The target was an archaeal HTH arsR-type domain-containing protein.

Target sequence: MESAMREKDISRLLTDEYAERILVATQTEPRSVQEISDRYNIPIAACYRKIHELEEAGFLKVAEIVTTPKGKTMKLYRSLLKSAVLVYEDGTFRVKFDFDYEKDINGKWIELNSSNGS

Starting minibinder sequence: MKLKLIGVKEFEEGGVYFKIIYYYDEDENVYIIRVYARDKKGNPARLILSYPANTPNPDKFIKIKVINSSQ

Structure prediction before any mutation:
């Protein structure tokens, strides 16, 4: 599992412009990667990568899988972000998210101490 | 993209300046909460967190605490 996200990468994701657009676009309705890419003019490869980062971080999930008339399957993604607690302590910001899940998705603390930019 | 400014909440706690801006996205019918903070005098407040919300009331979506600050 070489694709696991580090806490620093999760922090950067929370200020990423593409990530914000994807989460906004999937808050009220599930949507496919192609639909999000087209709607927000995000290059399709970047959109796939960002969606997978968000999914790995737990901010996004597959809500539906649909089959097109041509037999192609298509995943529809949804954000269910509910609330957050932001704490500043000793020069460090940390955030904990709650999600609208029925399982033990209650978040762990994520340190927001990265400002790498890229 | 049609973002409508709903409100701005600014405060300082324990030497940390916070600015919370919340918008309504008219295309997606969702609120967006952006949190900016500055913990060093002289620096601009930086975006530290952005996420969507289902209500315009930031107190229902984000709680902010400053610990070990006596300033």
């Amino acid at each position: 599992m070489e694709s696991a996200m580090r806490e620093k990468d999760i922090s950067r994701l929370l200020t990423d412009e593409y990530a914000e657009r994807i989460l906004v676009a999937t808050q009220t309705e599930p949507r496919s990667v192609q639909e999000i890419s087209d709607r927000y003019n995000i290059p399709i490869a970047a959109c796939y990568r960002k969606i997978h980062e968000l999914e790995e971080a737990g901010f996004l999930k597959v809500a539906e899988i649909v089959t097109t008339p041509k037999g192609k399957t298509m995943k529809l993604y949804r954000s269910l972000l509910k609330s957050a607690v932001l704490v500043y302590e000793d020069g460090t910001f940390r955030v904990k998210f709650d999600f609208d899940y029925e399982k033990d998705i209650n978040g762990k603390w994520i340190e927001l101490n990265s400002s790498n930019g890229s | 993209m049609k973002l409508k400014l709903i409100g701005v909440k600014e405060f300082e706690e324990g030497g940390v300046y916070f600015k919370i801006i919340y918008y309504y996205d008219e295309d997606e019918n969702v609120y967006i909460i952006r949190v900016y903070a500055r913990d060093k005098k002289g620096n601009p407040a930086r975006l530290i967190l952005s996420y969507p919300a289902n209500t315009p009331n930031p107190d229902k979506f984000i709680k902010i605490k400053v610990i070990n600050s006596s300033q």

The structures and binding effects described here, however plausible, were computed and not measured.

The first candidate carried I48E, in strand 4 of the binder, where isoleucine had rested against target L86 and F93. Predicted binding was far weaker, and the starting sequence remained the working design. The candidate could not be placed reliably on the target, so its contacts were unknown. A charged carboxylate was probably costly to bury among nonpolar side chains.

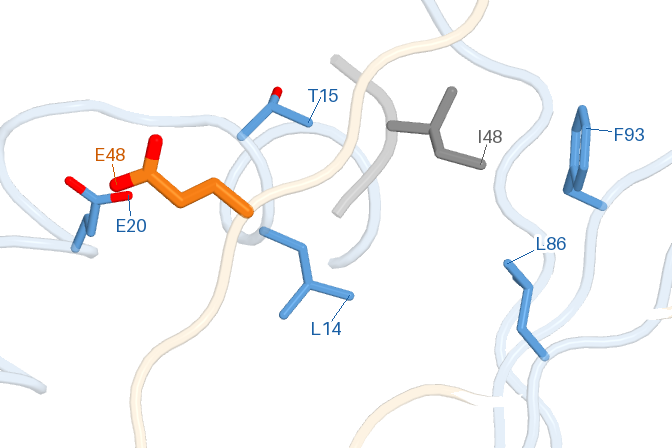
I48E overlaid on the earlier design's pose, with the old side chain in gray, the new one in orange and target L14, T15, E20, L86 and F93 in blue. Here and below, any dashes link polar atoms that lie close in one sampled model; the text goes by what most predictions agree on, which may be fewer bonds.

D27Q changed a binder loop residue that had a backbone hydrogen bond to target R39. Predicted binding stayed about level, and the replacement was not kept. Glutamine only grazed target R39 and Y40, suggesting that neither the hydrogen bond nor the negative charge mattered much here.

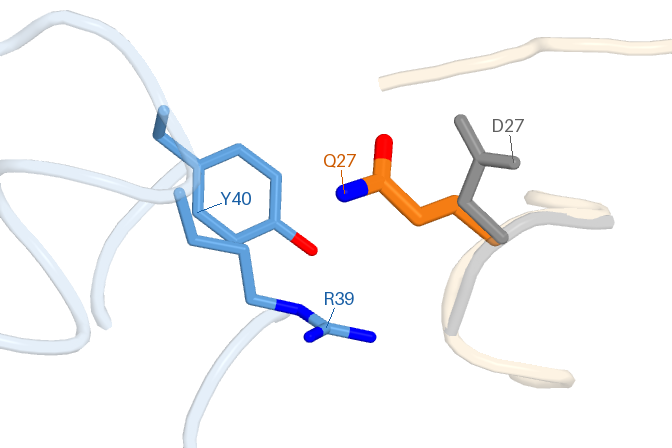
D27Q beside target R39 and Y40.

S50V replaced a strand 4 serine that paired with the backbone of target L14 and both touched and hydrogen-bonded to target E20. Predicted binding was stronger, and this candidate became the working design. Valine gave up those contacts and settled against target L23, V24 and Q27, while binder V16 and A45 gained contact with target F93 and binder F18 lost it. A nonpolar side chain that favors strands probably suited this helix surface, and the changed partners suggested that strand 4 had shifted.

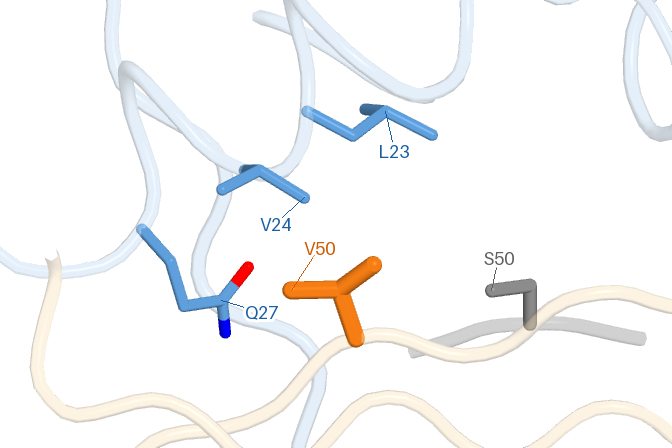
S50V with target L23, V24 and Q27, the old binder overlaid on the new pose.

In a binder loop, F61S removed a ring that lay against target L81, K82 and S83, from a residue whose backbone bonded to that of target A84. There was little change in predicted binding, so F61 stayed. Serine preserved the backbone bond, and binder Y51 picked up the contact with target L81, which may have made the ring dispensable.

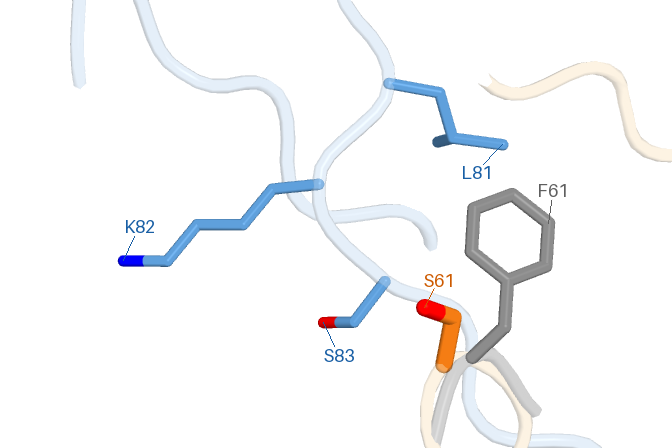
F61S near target L81, K82 and S83.

The loop glutamate replaced in E28L formed salt bridges with target R31 and R39, hydrogen-bonded to Y40 and leaned on V24 and Y40. Predicted binding weakened, and the candidate was dropped. Leucine still touched target V24 and Y40 but could form neither the salt bridges nor the hydrogen bond. Packing alone apparently did not compensate at this positively charged patch.

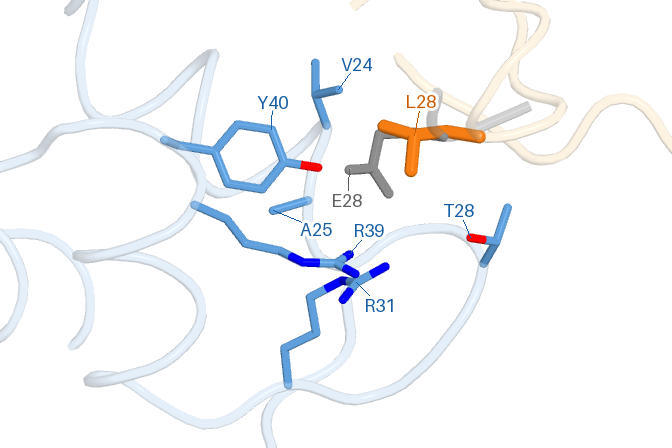
E28L among target V24, A25, T28, R31, R39 and Y40.

V30M lengthened a strand 3 side chain that sat against target V24 and Q27. This candidate was predicted to bind far more weakly, and valine was retained. Methionine kept both partners and also reached target T28, so the contacts did not explain the large loss. A long, flexible side chain may have fitted less well than a compact, branched one.

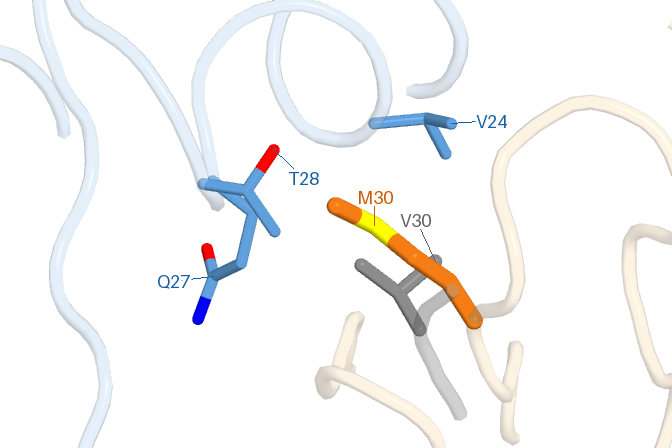
V30M with target V24, Q27 and T28.

Also in strand 3, D39E extended an aspartate that touched and hydrogen-bonded to target Y88. The result was weaker predicted binding, and D39 stayed. Glutamate made the same contacts, but binder F18 and I48 took the place of V16 and A45 against target F93. With the charge unchanged, the extra length may have disturbed the surrounding packing.

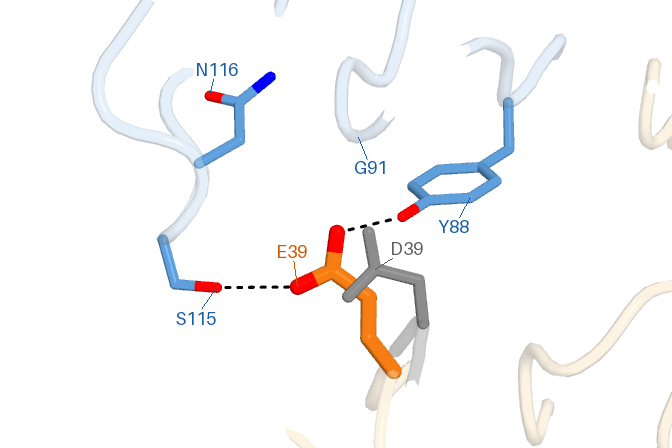
D39E with target Y88, G91, S115 and N116.

N43G removed a strand 4 side chain that only brushed target G91, F93 and N113. Predicted binding was weaker than for the working design, which was kept. Glycine made no lasting target contact, binder D39 lost its hydrogen bond to target Y88, and binder A45 left target F93. Added backbone flexibility may have loosened this region.

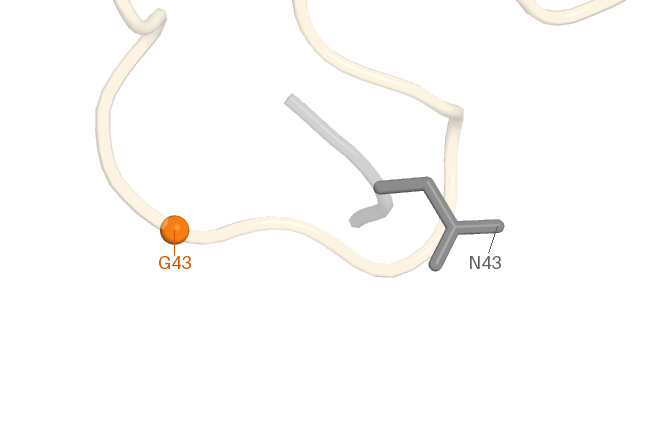
N43G, with the old binder overlaid on the new pose and no target residue near enough to draw.

S69P altered a loop residue near the binder's C-terminus that had no persistent contact with the target. Predicted binding was essentially unchanged, and the replacement was set aside. Proline likewise found no partner, so its rigidity probably had little bearing on the interface.

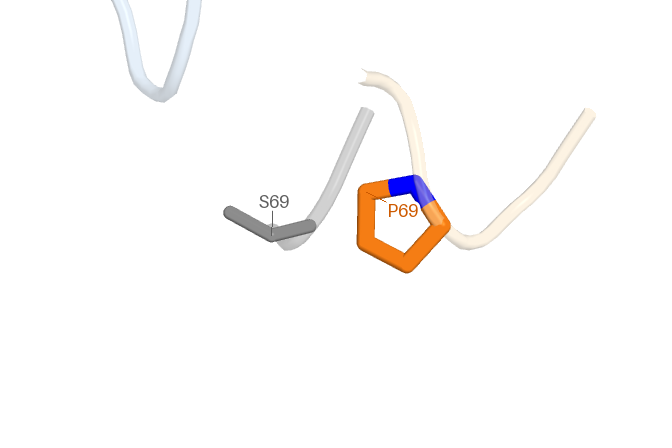
S69P, with the old binder superimposed on the new pose and no target residue within drawing range.

R34K exchanged the strand 3 arginine that formed a salt bridge with target E20. Binding was predicted to be about the same, and arginine remained. Lysine kept the salt bridge, suggesting that either positive side chain could serve. A new hydrogen bond from binder Y51 to the backbone of target A84 came with reduced packing by binder F61.

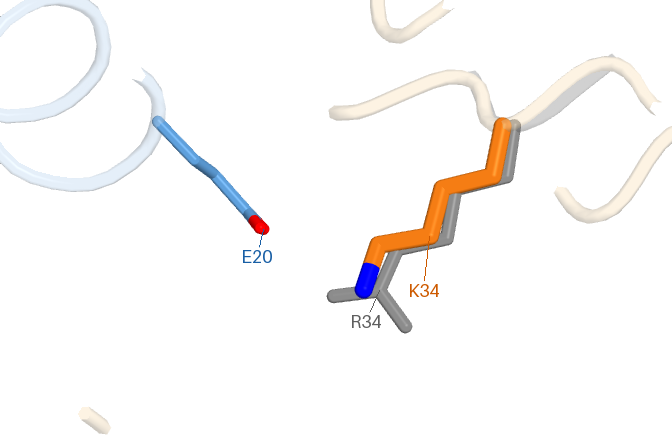
R34K opposite target E20.

In strand 5, I62M replaced a residue in light contact with target A84 and L86. Predicted binding hardly moved, and the candidate was not adopted. Methionine only skimmed target A84, consistent with a side chain that contributed little in either form.

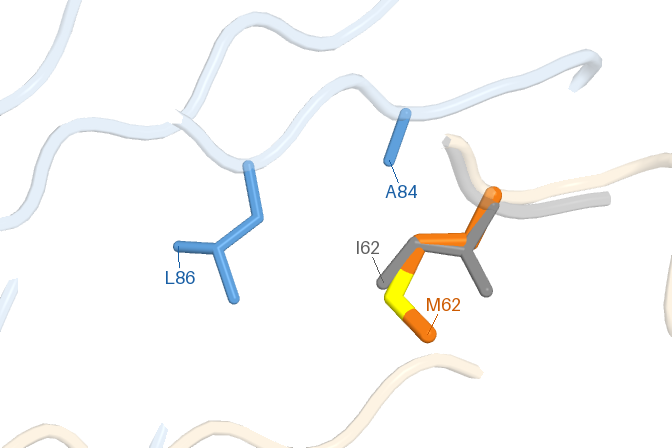
I62M near target A84 and L86.

A45G removed the methyl group of a strand 4 alanine nestled against target F93 and L112. Predicted binding became far weaker, so alanine was kept. Glycine held no stable target contact; binder V16 also lost target F93, which binder F18 and I48 now touched, and binder D39 parted from target Y88. Lost nonpolar packing and a more flexible strand probably both contributed.

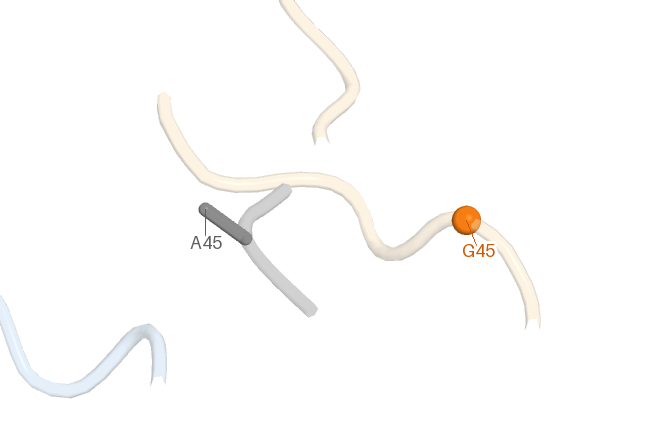
A45G, with the old binder overlaid on the new pose and no target residue close enough to show.

I48F placed an aromatic ring in strand 4, where the isoleucine of the working design now lay against target E20. Predicted binding strengthened, and I48F was carried forward alongside S50V. Phenylalanine contacted target L13, L14, T15, A19, E20 and L23, and its backbone hydrogen-bonded to that of L14. The ring probably filled this largely nonpolar site more completely, a preference that also fitted the much weaker prediction for I48E.

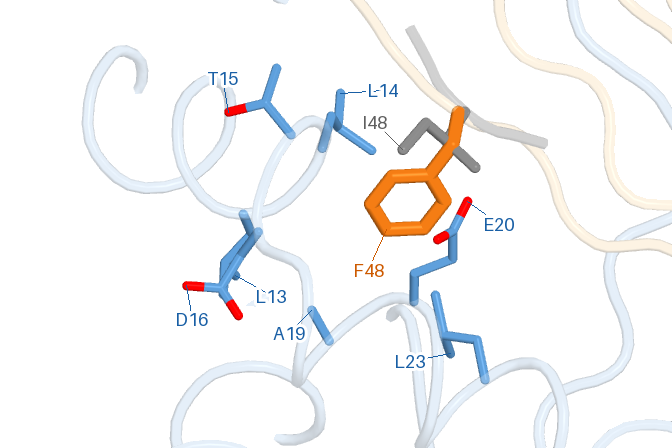
I48F among target L13, L14, T15, D16, A19, E20 and L23.

S69K put a positive charge in the binder's C-terminal loop, where serine now made glancing contact with target D90. The replacement left predicted binding much as it was and was not retained. Lysine only brushed target E89, with no salt bridge. As with proline, the position seemed too peripheral to matter.

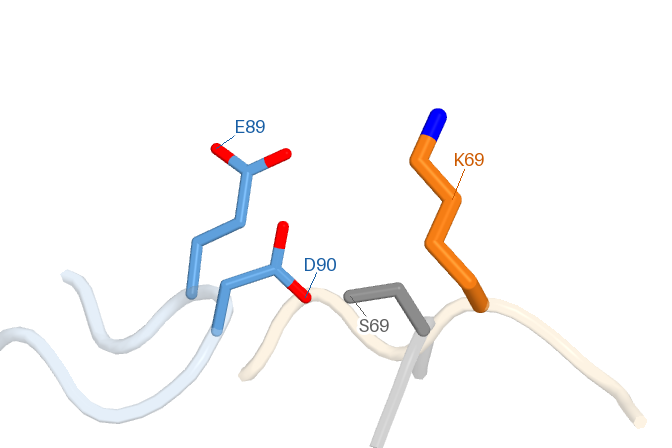
S69K near target E89 and D90.

D25V replaced a strand 2 aspartate in marginal contact with target V24 and Y40. No clear difference in predicted binding followed, and D25 stayed. Valine sat more firmly against target V24, but binder E28, V30 and V50 already touched that residue, perhaps leaving little to gain.

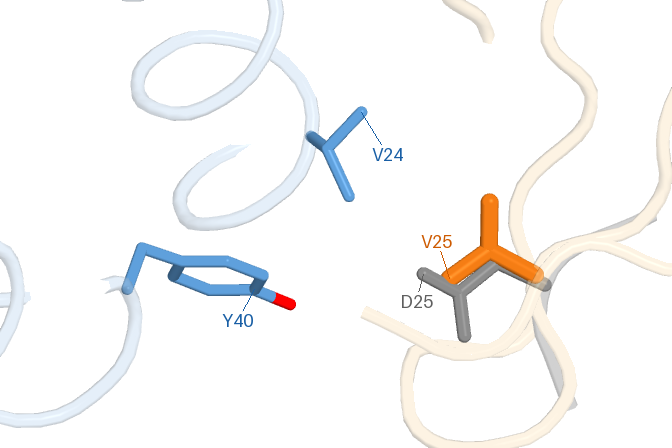
D25V beside target V24 and Y40.

Y51V shortened a strand 4 side chain that lightly touched target Q27, L81 and K82. Predicted binding was stronger, and the replacement joined the working design. Valine packed against target L81, binder I32 and L47 gained contact with target E20 and L14 respectively, and binder F48 lost target L13. The small, branched side chain may have steadied the strand and let it seat more closely.

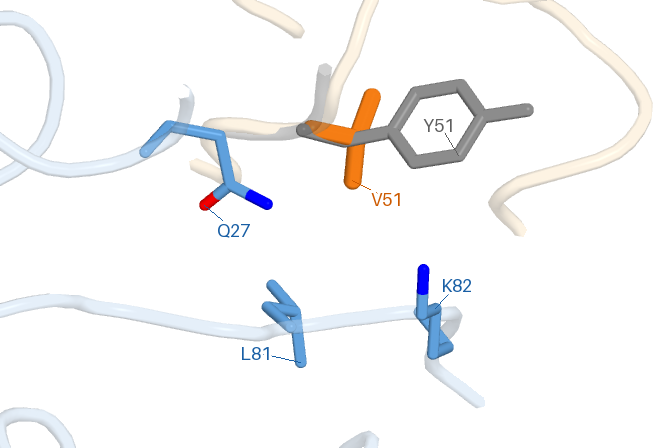
Y51V with target Q27, L81 and K82.

The best design overall was S50V+I48F+Y51V, whose predicted binding was far stronger than that of the starting design.

Final sequence: MKLKLIGVKEFEEGGVYFKIIYYYDEDENVYIIRVYARDKKGNPARLFLVVPANTPNPDKFIKIKVINSSQ

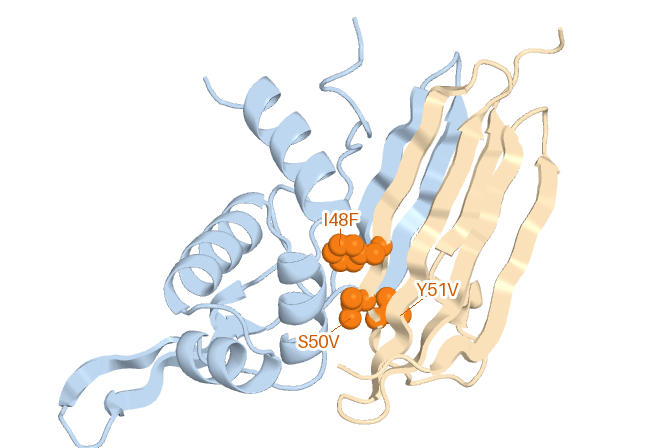
The final complex, with the target in pale blue, the binder in pale orange and the side chains introduced by S50V+I48F+Y51V as orange spheres.

Overall, the predictions favored well-fitted nonpolar side chains along binder strand 4: an aromatic ring at 48 against target L14, A19 and L23, valine at 50 against target L23, V24 and Q27, and valine at 51 against target L81. They also favored keeping the binder's small A45 beside target F93 and compact V30 beside target V24 and Q27. Among polar residues, they supported glutamate at 28 for target R31, R39 and Y40 and aspartate at 39 for target Y88, with either arginine or lysine at 34 facing target E20. Binder residues 61, 63, 65 and 67 paired through their backbones with target A84, L86 and Y88, a pairing that was modelled but not directly tested.

The predictions disfavored a negative charge at binder position 48, leucine in place of the charge at 28, longer side chains at 30 and 39, and glycine at 43 or 45. The replacements tried at 25, 27, 61, 62 and 69 made little predicted difference.